# Tuning an antibody against a RinA family activator

The target is a RinA family phage transcriptional activator from Eubacteriales. The site spans several helices and neighbouring loops, mixing charged and hydrophobic side chains.

Target sequence: MSKPRYDWWSYVKGMIRRYPELRRRYGALREGRLTADYSGMPRGGGDGRAVEGLAIRELPSTSQREYEAVRRAVETTEHYRNGQERLKVIELVLWKKTHNLQGAALQIPCHVDTAKVWHGDFIRLVASYYGLMDE

Starting antibody Fv: VH: EVQLVQSGAEVKKPGESLKISCKGSGYTFTDYEIGWVRQMPGKGLEWMGDINPATSRTYYSEKFKVQVTISADKSISTAYLQWSSLKASDTAMYYCARWSPQSSEPIDYWGQGTLVTVSS VL: DIVMTQTPLSLSVTPGQPASISCRSSQSLQPPELPIRLHWYLQKPGQSPQLLIYEADTRAEGVPDRFSGSGSGTDFTLKISRVEAEDVGVYYCMQSFTLPVTFGQGTKVEIK

A model of the two together, with the target as the first chain:
């Protein structure tokens, strides 16, 4: 190997690849519970409290934890200045699987090294939200 | 050597149009986003907006969204900041800046600045 | 918008003495297990800003080791172990965590 790898790298990539299916399964449930919570008792903009409340209500199975980890990574990434491009790399390489990193870089467009950084950042972010990395 | 070279100082009257430039060299221009930062006399730094030269996609600060246009011509590695009608309150130093596309996205290089003076 | 608050706004330092500048953000700049999105810039008199510290604690190329950064979450510090005449200018923190991009108000450092 030319560089260190994490033991969980392939597992987390698998989790990300399953996200469209996980979102279909769990997205409607979360949407309904979140709407009810906020409409009945406004929380004054507590982002962490909303996430915390949803985790409590869902009592996570493994698949629910995987969905939540990827969803939070998407939400964090969307806030970045180049968040749309970062997520487009993930879409092309992991969700649709229509491109490798070089092909995705051409589509953005960006340098392939940039696409590699964005891809790795997202994987680490998911791993962290799932609880596979120390702080 | 990475350089961002801006057009020279401008002295204008209210109501006039203006387009200032920022030419990037020493790197692949389309691999990096370019931002514009305002510094009013004796004041701090304010982000105005960004452009991706490869796609022409722009982001604007809400404060500046209606006041300026950001554009780029990638064939000559140049970004632009443009006013259709200057006001005296536009008197400031304007910097172009290159965004690193790395994980943390710092600004890694700055232009030398373009002083714009708007007075009657 | 993430508000960036610097203290002090002005600092007058005897040459060779240390200096410390604080930057506080209104929300966390630390994505989990990724680099901190807080950066420091120095604007010397009559010059454009230059990158000094990125990711809270990493010196940019060519920056002397008397400059150090620290902090996490919402609280960050820039330290100069012994201030030299060439260090005069205005120091800014900047967050790259979310739009709009915001800077601290600046801290003017002078030699006395």
């Amino acid at each position: 190997m030319s560089k260190p790898r994490y033991d969980w790298w392939s597992y987390v990539k698998g989790m990300i690849r399953r996200y469209p299916e996980l979102r279909r399964r769990y997205g409607a449930l979360r949407e309904g519970r979140l709407t009810a919570d906020y409409s009945g008792m406004p929380r004054g903009g507590g982002d962490g409290r909303a996430v915390e409340g949803l985790a409590i209500r869902e009592l996570p199975s493994t698949s629910q934890r995987e969905y939540e980890a990827v969803r939070r990574a998407v939400e964090t990434t969307e806030h970045y200045r180049n968040g749309q491009e970062r997520l487009k790399v993930i879409e092309l390489v992991l969700w649709k699987k229509t491109h490798n990193l070089q092909g995705a870089a051409l589509q953005i467009p960006c340098h392939v090294d940039t696409a590699k950084v964005w891809h790795g950042d997202f994987i680490r972010l998911v791993a962290s939200y799932y609880g596979l990395m120390d702080e | 050597e990475v350089q961002l070279v801006q057009s020279g100082a401008e002295v204008k009257k209210p109501g006039e149009s203006l387009k200032i430039s920022c030419k990037g060299s020493g790197y692949t221009f389309t691999d990096y986003e370019i931002g514009w930062v305002r510094q009013m006399p004796g004041k701090g730094l304010e982000w105005m907006g960004d452009i991706n030269p490869a796609t022409s996609r722009t982001y604007y600060s809400e404060k500046f969204k209606v006041q300026v246009t950001i554009s780029a011509d990638k064939s000559i590695s140049t970004a632009y900041l443009q006013w259709s009608s200057l006001k005296a309150s536009d008197t400031a130093m304007y910097y172009c800046a290159r965004w690193s596309p790395q994980s943390s996205e710092p600004i890694d290089y700055w232009g030398q600045g373009t002083l714009v003076t708007v007075s009657s | 918008d993430i508000v960036m608050t610097q203290t002090p706004l002005s600092l007058s330092v005897t040459p060779g003495q240390p200096a410390s500048i604080s930057c506080r953000s209104s929300q966390s700049l630390q994505p989990p297990e990724l680099p901190i999105r807080l950066h420091w810039y120095l604007q010397k008199p009559g010059q454009s800003p230059q990158l000094l510290i990125y990711e809270a604690d990493t010196r940019a190329e060519g920056v002397p080791d008397r400059f150090s950064g620290s902090g996490s979450g919402t609280d960050f510090t820039l330290k100069i172990s012994r201030v030299e005449a060439e260090d005069v200018g205005v120091y800014y923190c900047m967050q790259s965590f979310t739009l709009p991009v915001t800077f601290g108000q600046g801290t003017k450092v002078e030699i006395k």

All structures and outcomes here are computed predictions, so real binding may differ. Numbering runs sequentially along each chain. Binder residues are marked heavy or light, and all others belong to the target. Each step alters the template, meaning the best design so far.

## Step 1: light L34Y + R37K

Would ordering light L34Y + R37K give me a better binder than the starting design?

Result: No, a far worse predicted binder. In the template, light Leu34 rests against the target's Asp121, Arg124 and Leu125, while light Arg37 lies against Tyr80, near the like-charged Arg86. The variant cannot be placed reliably. Tyrosine may crowd the helix, but either change could be responsible.

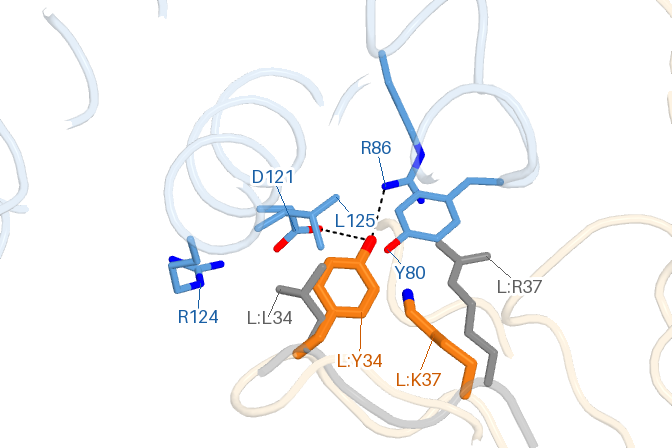
Light L34Y + R37K beside target Tyr80, Arg86, Asp121, Arg124 and Leu125, with old side chains gray, new ones orange and target residues blue. Only one of the repeated predictions is pictured each time, with dashes for its possible hydrogen bonds; only those that persist from model to model count as bonds in the text.

## Step 2: heavy E33P + R57T

Suppose someone swaps in heavy E33P + R57T. Is that an upgrade for binding?

Result: No, the prediction is more of a wash. Heavy Glu33 gives up its salt bridge to Arg81, and heavy Arg57 its bridge to Glu85. Heavy Ser103 and heavy Glu105 also lose polar contacts. Removing the repulsion between heavy Glu33 and Glu85 may compensate, as may a new hydrogen bond from heavy Gln102 to Thr114. The template stays.

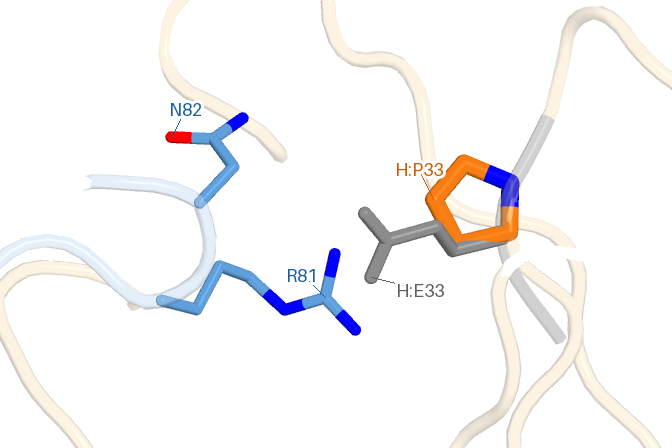
Heavy E33P with target Arg81 and Asn82.

## Step 3: light P31A

Would light P31A make the binder better?

Result: Probably not; it looks worse in the prediction. Light Pro31 only grazes Tyr80 and Leu125, and the variant has no dependable bound arrangement, so contacts explain little. Alanine may be too small or leave the loop too flexible. We keep the template.

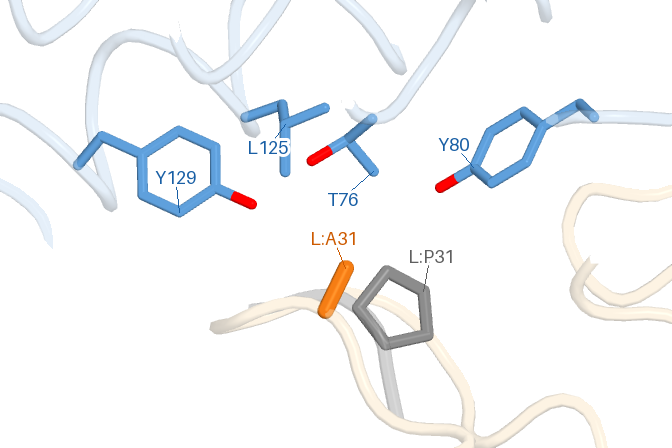
Light P31A with target Thr76, Tyr80, Leu125 and Tyr129.

## Step 4: heavy E105D

Does heavy E105D reduce the binder's affinity for the target?

Result: No, it greatly raises the predicted affinity. In CDR-H3, heavy Glu105 forms a salt bridge with Arg81 and a hydrogen bond with Asn82. Aspartate keeps that hydrogen bond and pairs with Arg86 instead. One carbon shorter, it plausibly holds the same charge at a better distance from this basic patch. This variant becomes the template.

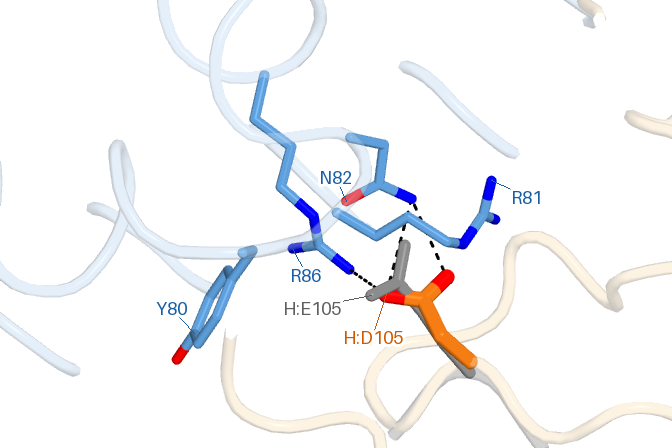
Heavy E105D with target Tyr80, Arg81, Asn82 and Arg86.

## Step 5: heavy E33N + light P31I

Would ordering heavy E33N + light P31I give me a better binder than I have now?

Result: Yes, a better binder is expected. In CDR-H1, heavy Asn33 trades the Arg81 salt bridge for packing against Arg81 and a hydrogen bond to Asn82, and removes a negative charge near Glu85. Heavy Asn52 and heavy Thr55 now hydrogen-bond to Glu85, although some polar contacts disappear, including its bridge to heavy Arg57. In CDR-L1, light Ile31 settles against the hydrophobic Leu125, which proline hardly reaches. Either change could drive the gain, and both enter the template.

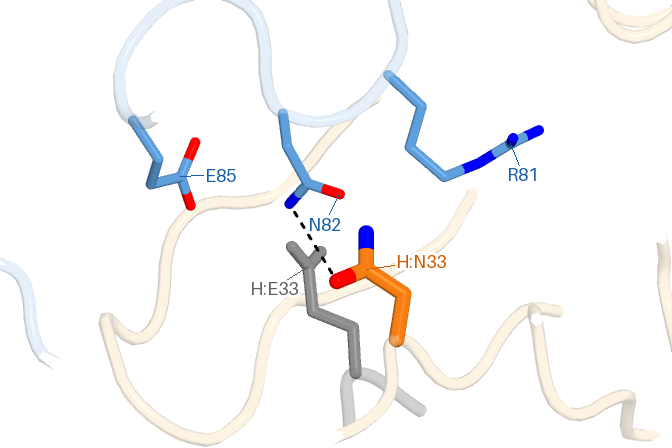
Heavy E33N with target Arg81, Asn82 and Glu85.

## Step 6: light L99K

Suppose we swap in light L99K. Would that be an upgrade?

Result: No, a predicted downgrade. Light Leu99 in CDR-L3 lies across His79, Tyr80 and Arg81. Lysine preserves the backbone hydrogen bond with His79 but packs only against Arg81, where its positive charge is probably unwelcome. Heavy Asn33 also loses its contacts, and new ones from CDR-H3 apparently fail to compensate. Leucine stays.

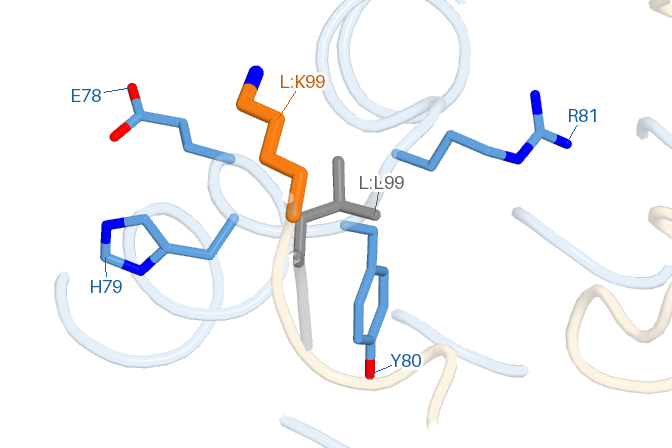
Light L99K with target Glu78, His79, Tyr80 and Arg81.

## Step 7: heavy N33S

Would heavy N33S improve the binder?

Result: Probably not; modelled binding looks worse. Serine retains the hydrogen bond to Asn82 but loses asparagine's packing against Arg81. Heavy Asp50 and heavy Arg57 also lose packing, against Arg81 and Glu85 respectively. Asparagine seems useful because it supplies both fit and a polar bond, and it remains in the template.

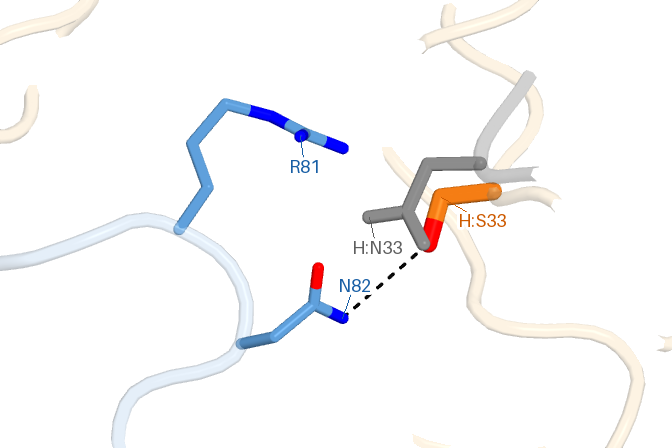
Heavy N33S with target Arg81 and Asn82.

## Step 8: light I31W + P32F

Does light I31W + P32F reduce affinity?

Result: No, it leaves predicted affinity about where it is. Light Trp31 keeps Leu125 and adds Tyr129. Light Phe32 meets Trp8, Ala127, Ser128 and Met133, whereas proline meets Met133, Asp134 and Glu135. The aromatic rings reach new surface, and the contacts do not show why this brings no benefit. Neither change is kept.

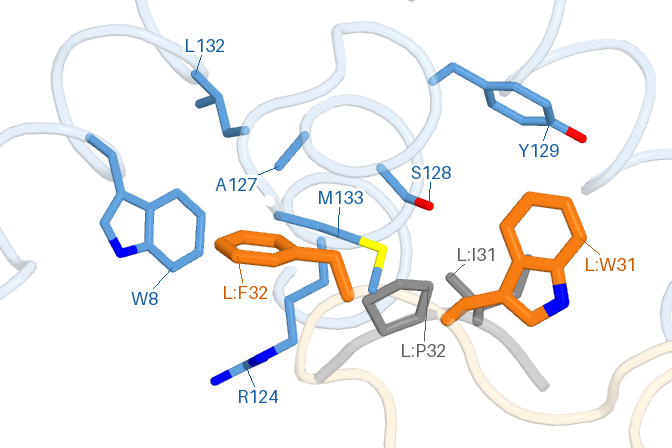
Light I31W + P32F with target Trp8, Ala127, Ser128, Tyr129 and Met133.

## Step 9: heavy W99S

Would ordering heavy W99S get me a better binder?

Result: No, a roughly equivalent one is predicted. Heavy Trp99 in CDR-H3 leans on Arg81. Serine still touches that arginine and adds a hydrogen bond to it, while heavy Asp105 gains a backbone hydrogen bond there too. Polar bonds may make up for the missing ring. The template keeps tryptophan.

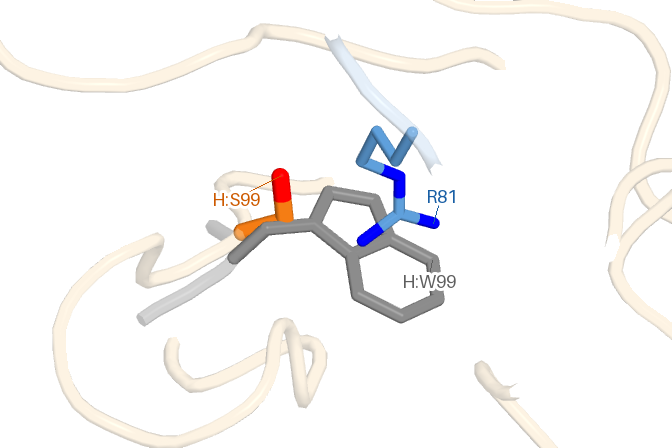
Heavy W99S with target Arg81.

## Step 10: heavy D31N

Suppose heavy D31N goes in. Is that an upgrade for binding?

Result: No, computed binding is about level. Aspartate and asparagine have similar shapes, and both sit against His111 from CDR-H1. That suggests the charge matters little here. The template is unchanged.

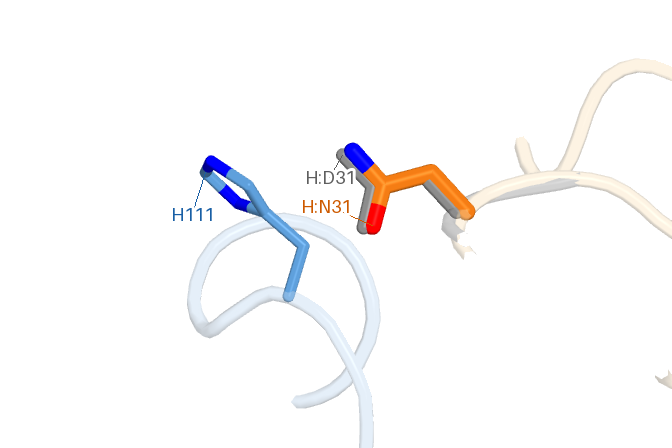
Heavy D31N with target His111.

## Step 11: light F97A + L99H

Would light F97A + L99H make the binder better?

Result: Probably not; the prediction looks far worse. Light Phe97 only brushes Tyr80, while light Leu99 covers His79 through Arg81. No reliable complex emerges for the variant. Histidine may fit that surface poorly, or alanine may leave CDR-L3 less well supported, but the effects cannot be separated. Both changes are dropped.

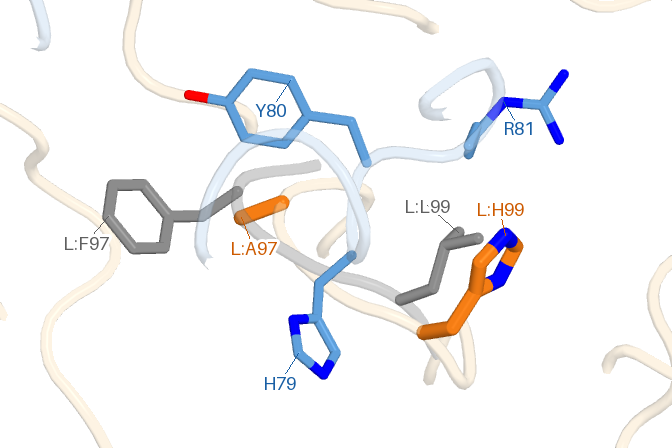
Light F97A + L99H with target His79, Tyr80 and Arg81.

## Step 12: heavy Y59R + D105Y

Does heavy Y59R + D105Y lower the binder's affinity?

Result: Yes, it sharply lowers the predicted affinity. In the current template, heavy Tyr59 in CDR-H2 touches Asn82 and hydrogen-bonds to Glu85, and heavy Asp105 now pairs with Arg81. The variant's placement is uncertain. Adding a positive charge and removing a negative one near the target's arginines is plausibly costly, though neither change is tested alone. The template stands.

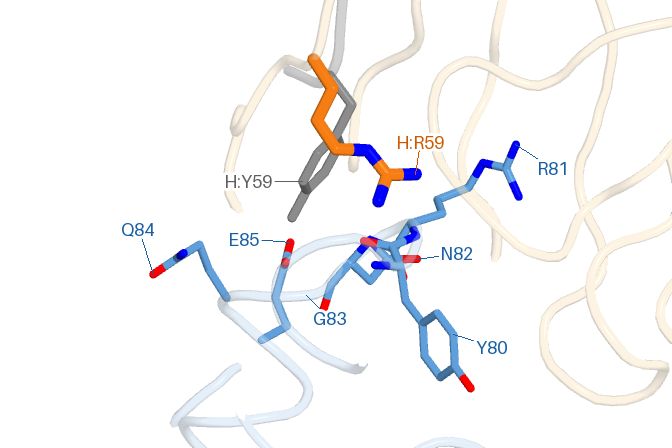
Heavy Y59R, laid onto the earlier design's pose, with target Tyr80 through Glu85.

## Step 13: light S96Y

Would ordering light S96Y give me a better binder than the template?

Result: No, a far worse binder is expected. Light Ser96 in CDR-L3 scarcely reaches Arg81. Tyrosine presses against Tyr80 and Arg81 and hydrogen-bonds to the Arg81 backbone. These added contacts do not explain the loss, although the large ring may strain a tight space. Serine stays.

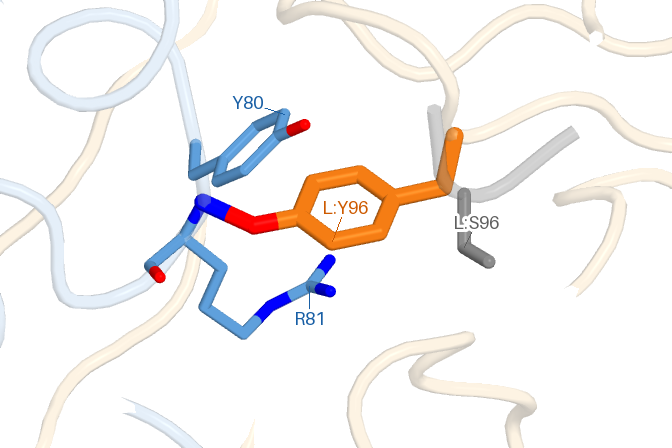
Light S96Y with target Tyr80 and Arg81.

## Step 14: heavy Q102T + light E33G

Suppose someone swaps in heavy Q102T + light E33G. Would that be an upgrade?

Result: Yes, a predicted upgrade. Heavy Thr102 skims Val117, just as glutamine does. Light Gly33 gives up glutamate's packing against Met133 and only grazes it and Arg124. The contacts offer no clear reason for the gain. Removing a negative charge near the target's acidic tail might help, but neither change can take the credit alone. Both are carried forward.

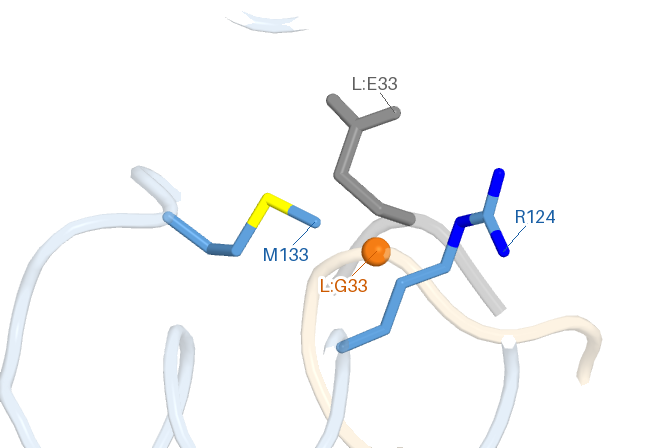
Light E33G with target Arg124 and Met133.

## The resulting design

The best design in the series carries heavy E33N + Q102T + E105D and light P31I + E33G. It is predicted to bind far better than the start, with a confidently modelled interface.

Final sequence: VH: EVQLVQSGAEVKKPGESLKISCKGSGYTFTDYNIGWVRQMPGKGLEWMGDINPATSRTYYSEKFKVQVTISADKSISTAYLQWSSLKASDTAMYYCARWSPTSSDPIDYWGQGTLVTVSS VL: DIVMTQTPLSLSVTPGQPASISCRSSQSLQIPGLPIRLHWYLQKPGQSPQLLIYEADTRAEGVPDRFSGSGSGTDFTLKISRVEAEDVGVYYCMQSFTLPVTFGQGTKVEIK

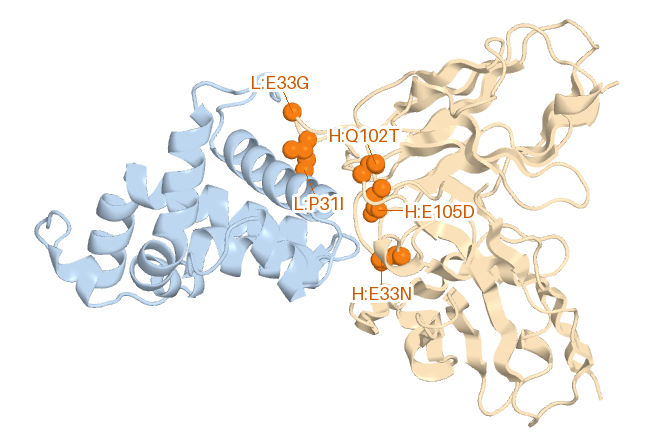
The whole final complex, with the target pale blue, the binder pale orange and side chains that differ from the start as orange spheres.

## What this target wants

The predictions favor a binder that surrounds the target's His79 to Arg86 stretch. Arg81 pairs with short acidic side chains at heavy 50 and heavy 105, where aspartate does far better than glutamate at the latter. Neutral asparagine suits heavy 33 better than serine, while heavy Asn52, heavy Thr55 and heavy Tyr59 offer hydrogen bonds to Glu85.

They also favor medium-sized hydrophobic side chains on the light chain: light Leu99 over His79 to Arg81, and light Ile31 and light Leu34 against the helix bearing Leu125. Heavy Ser103 and light Arg37 engage Asp121. Heavy Thr102 and light Gly33 are favored as a pair, while heavy 31 tolerates asparagine and heavy 99 tolerates serine.

The predictions argue against lysine at light 99, alanine at light 31 and tyrosine at light 96. They also disfavor the paired changes that remove light Leu34, light Leu99 or heavy Asp105. Extra contact from a larger side chain is not enough to improve predicted binding.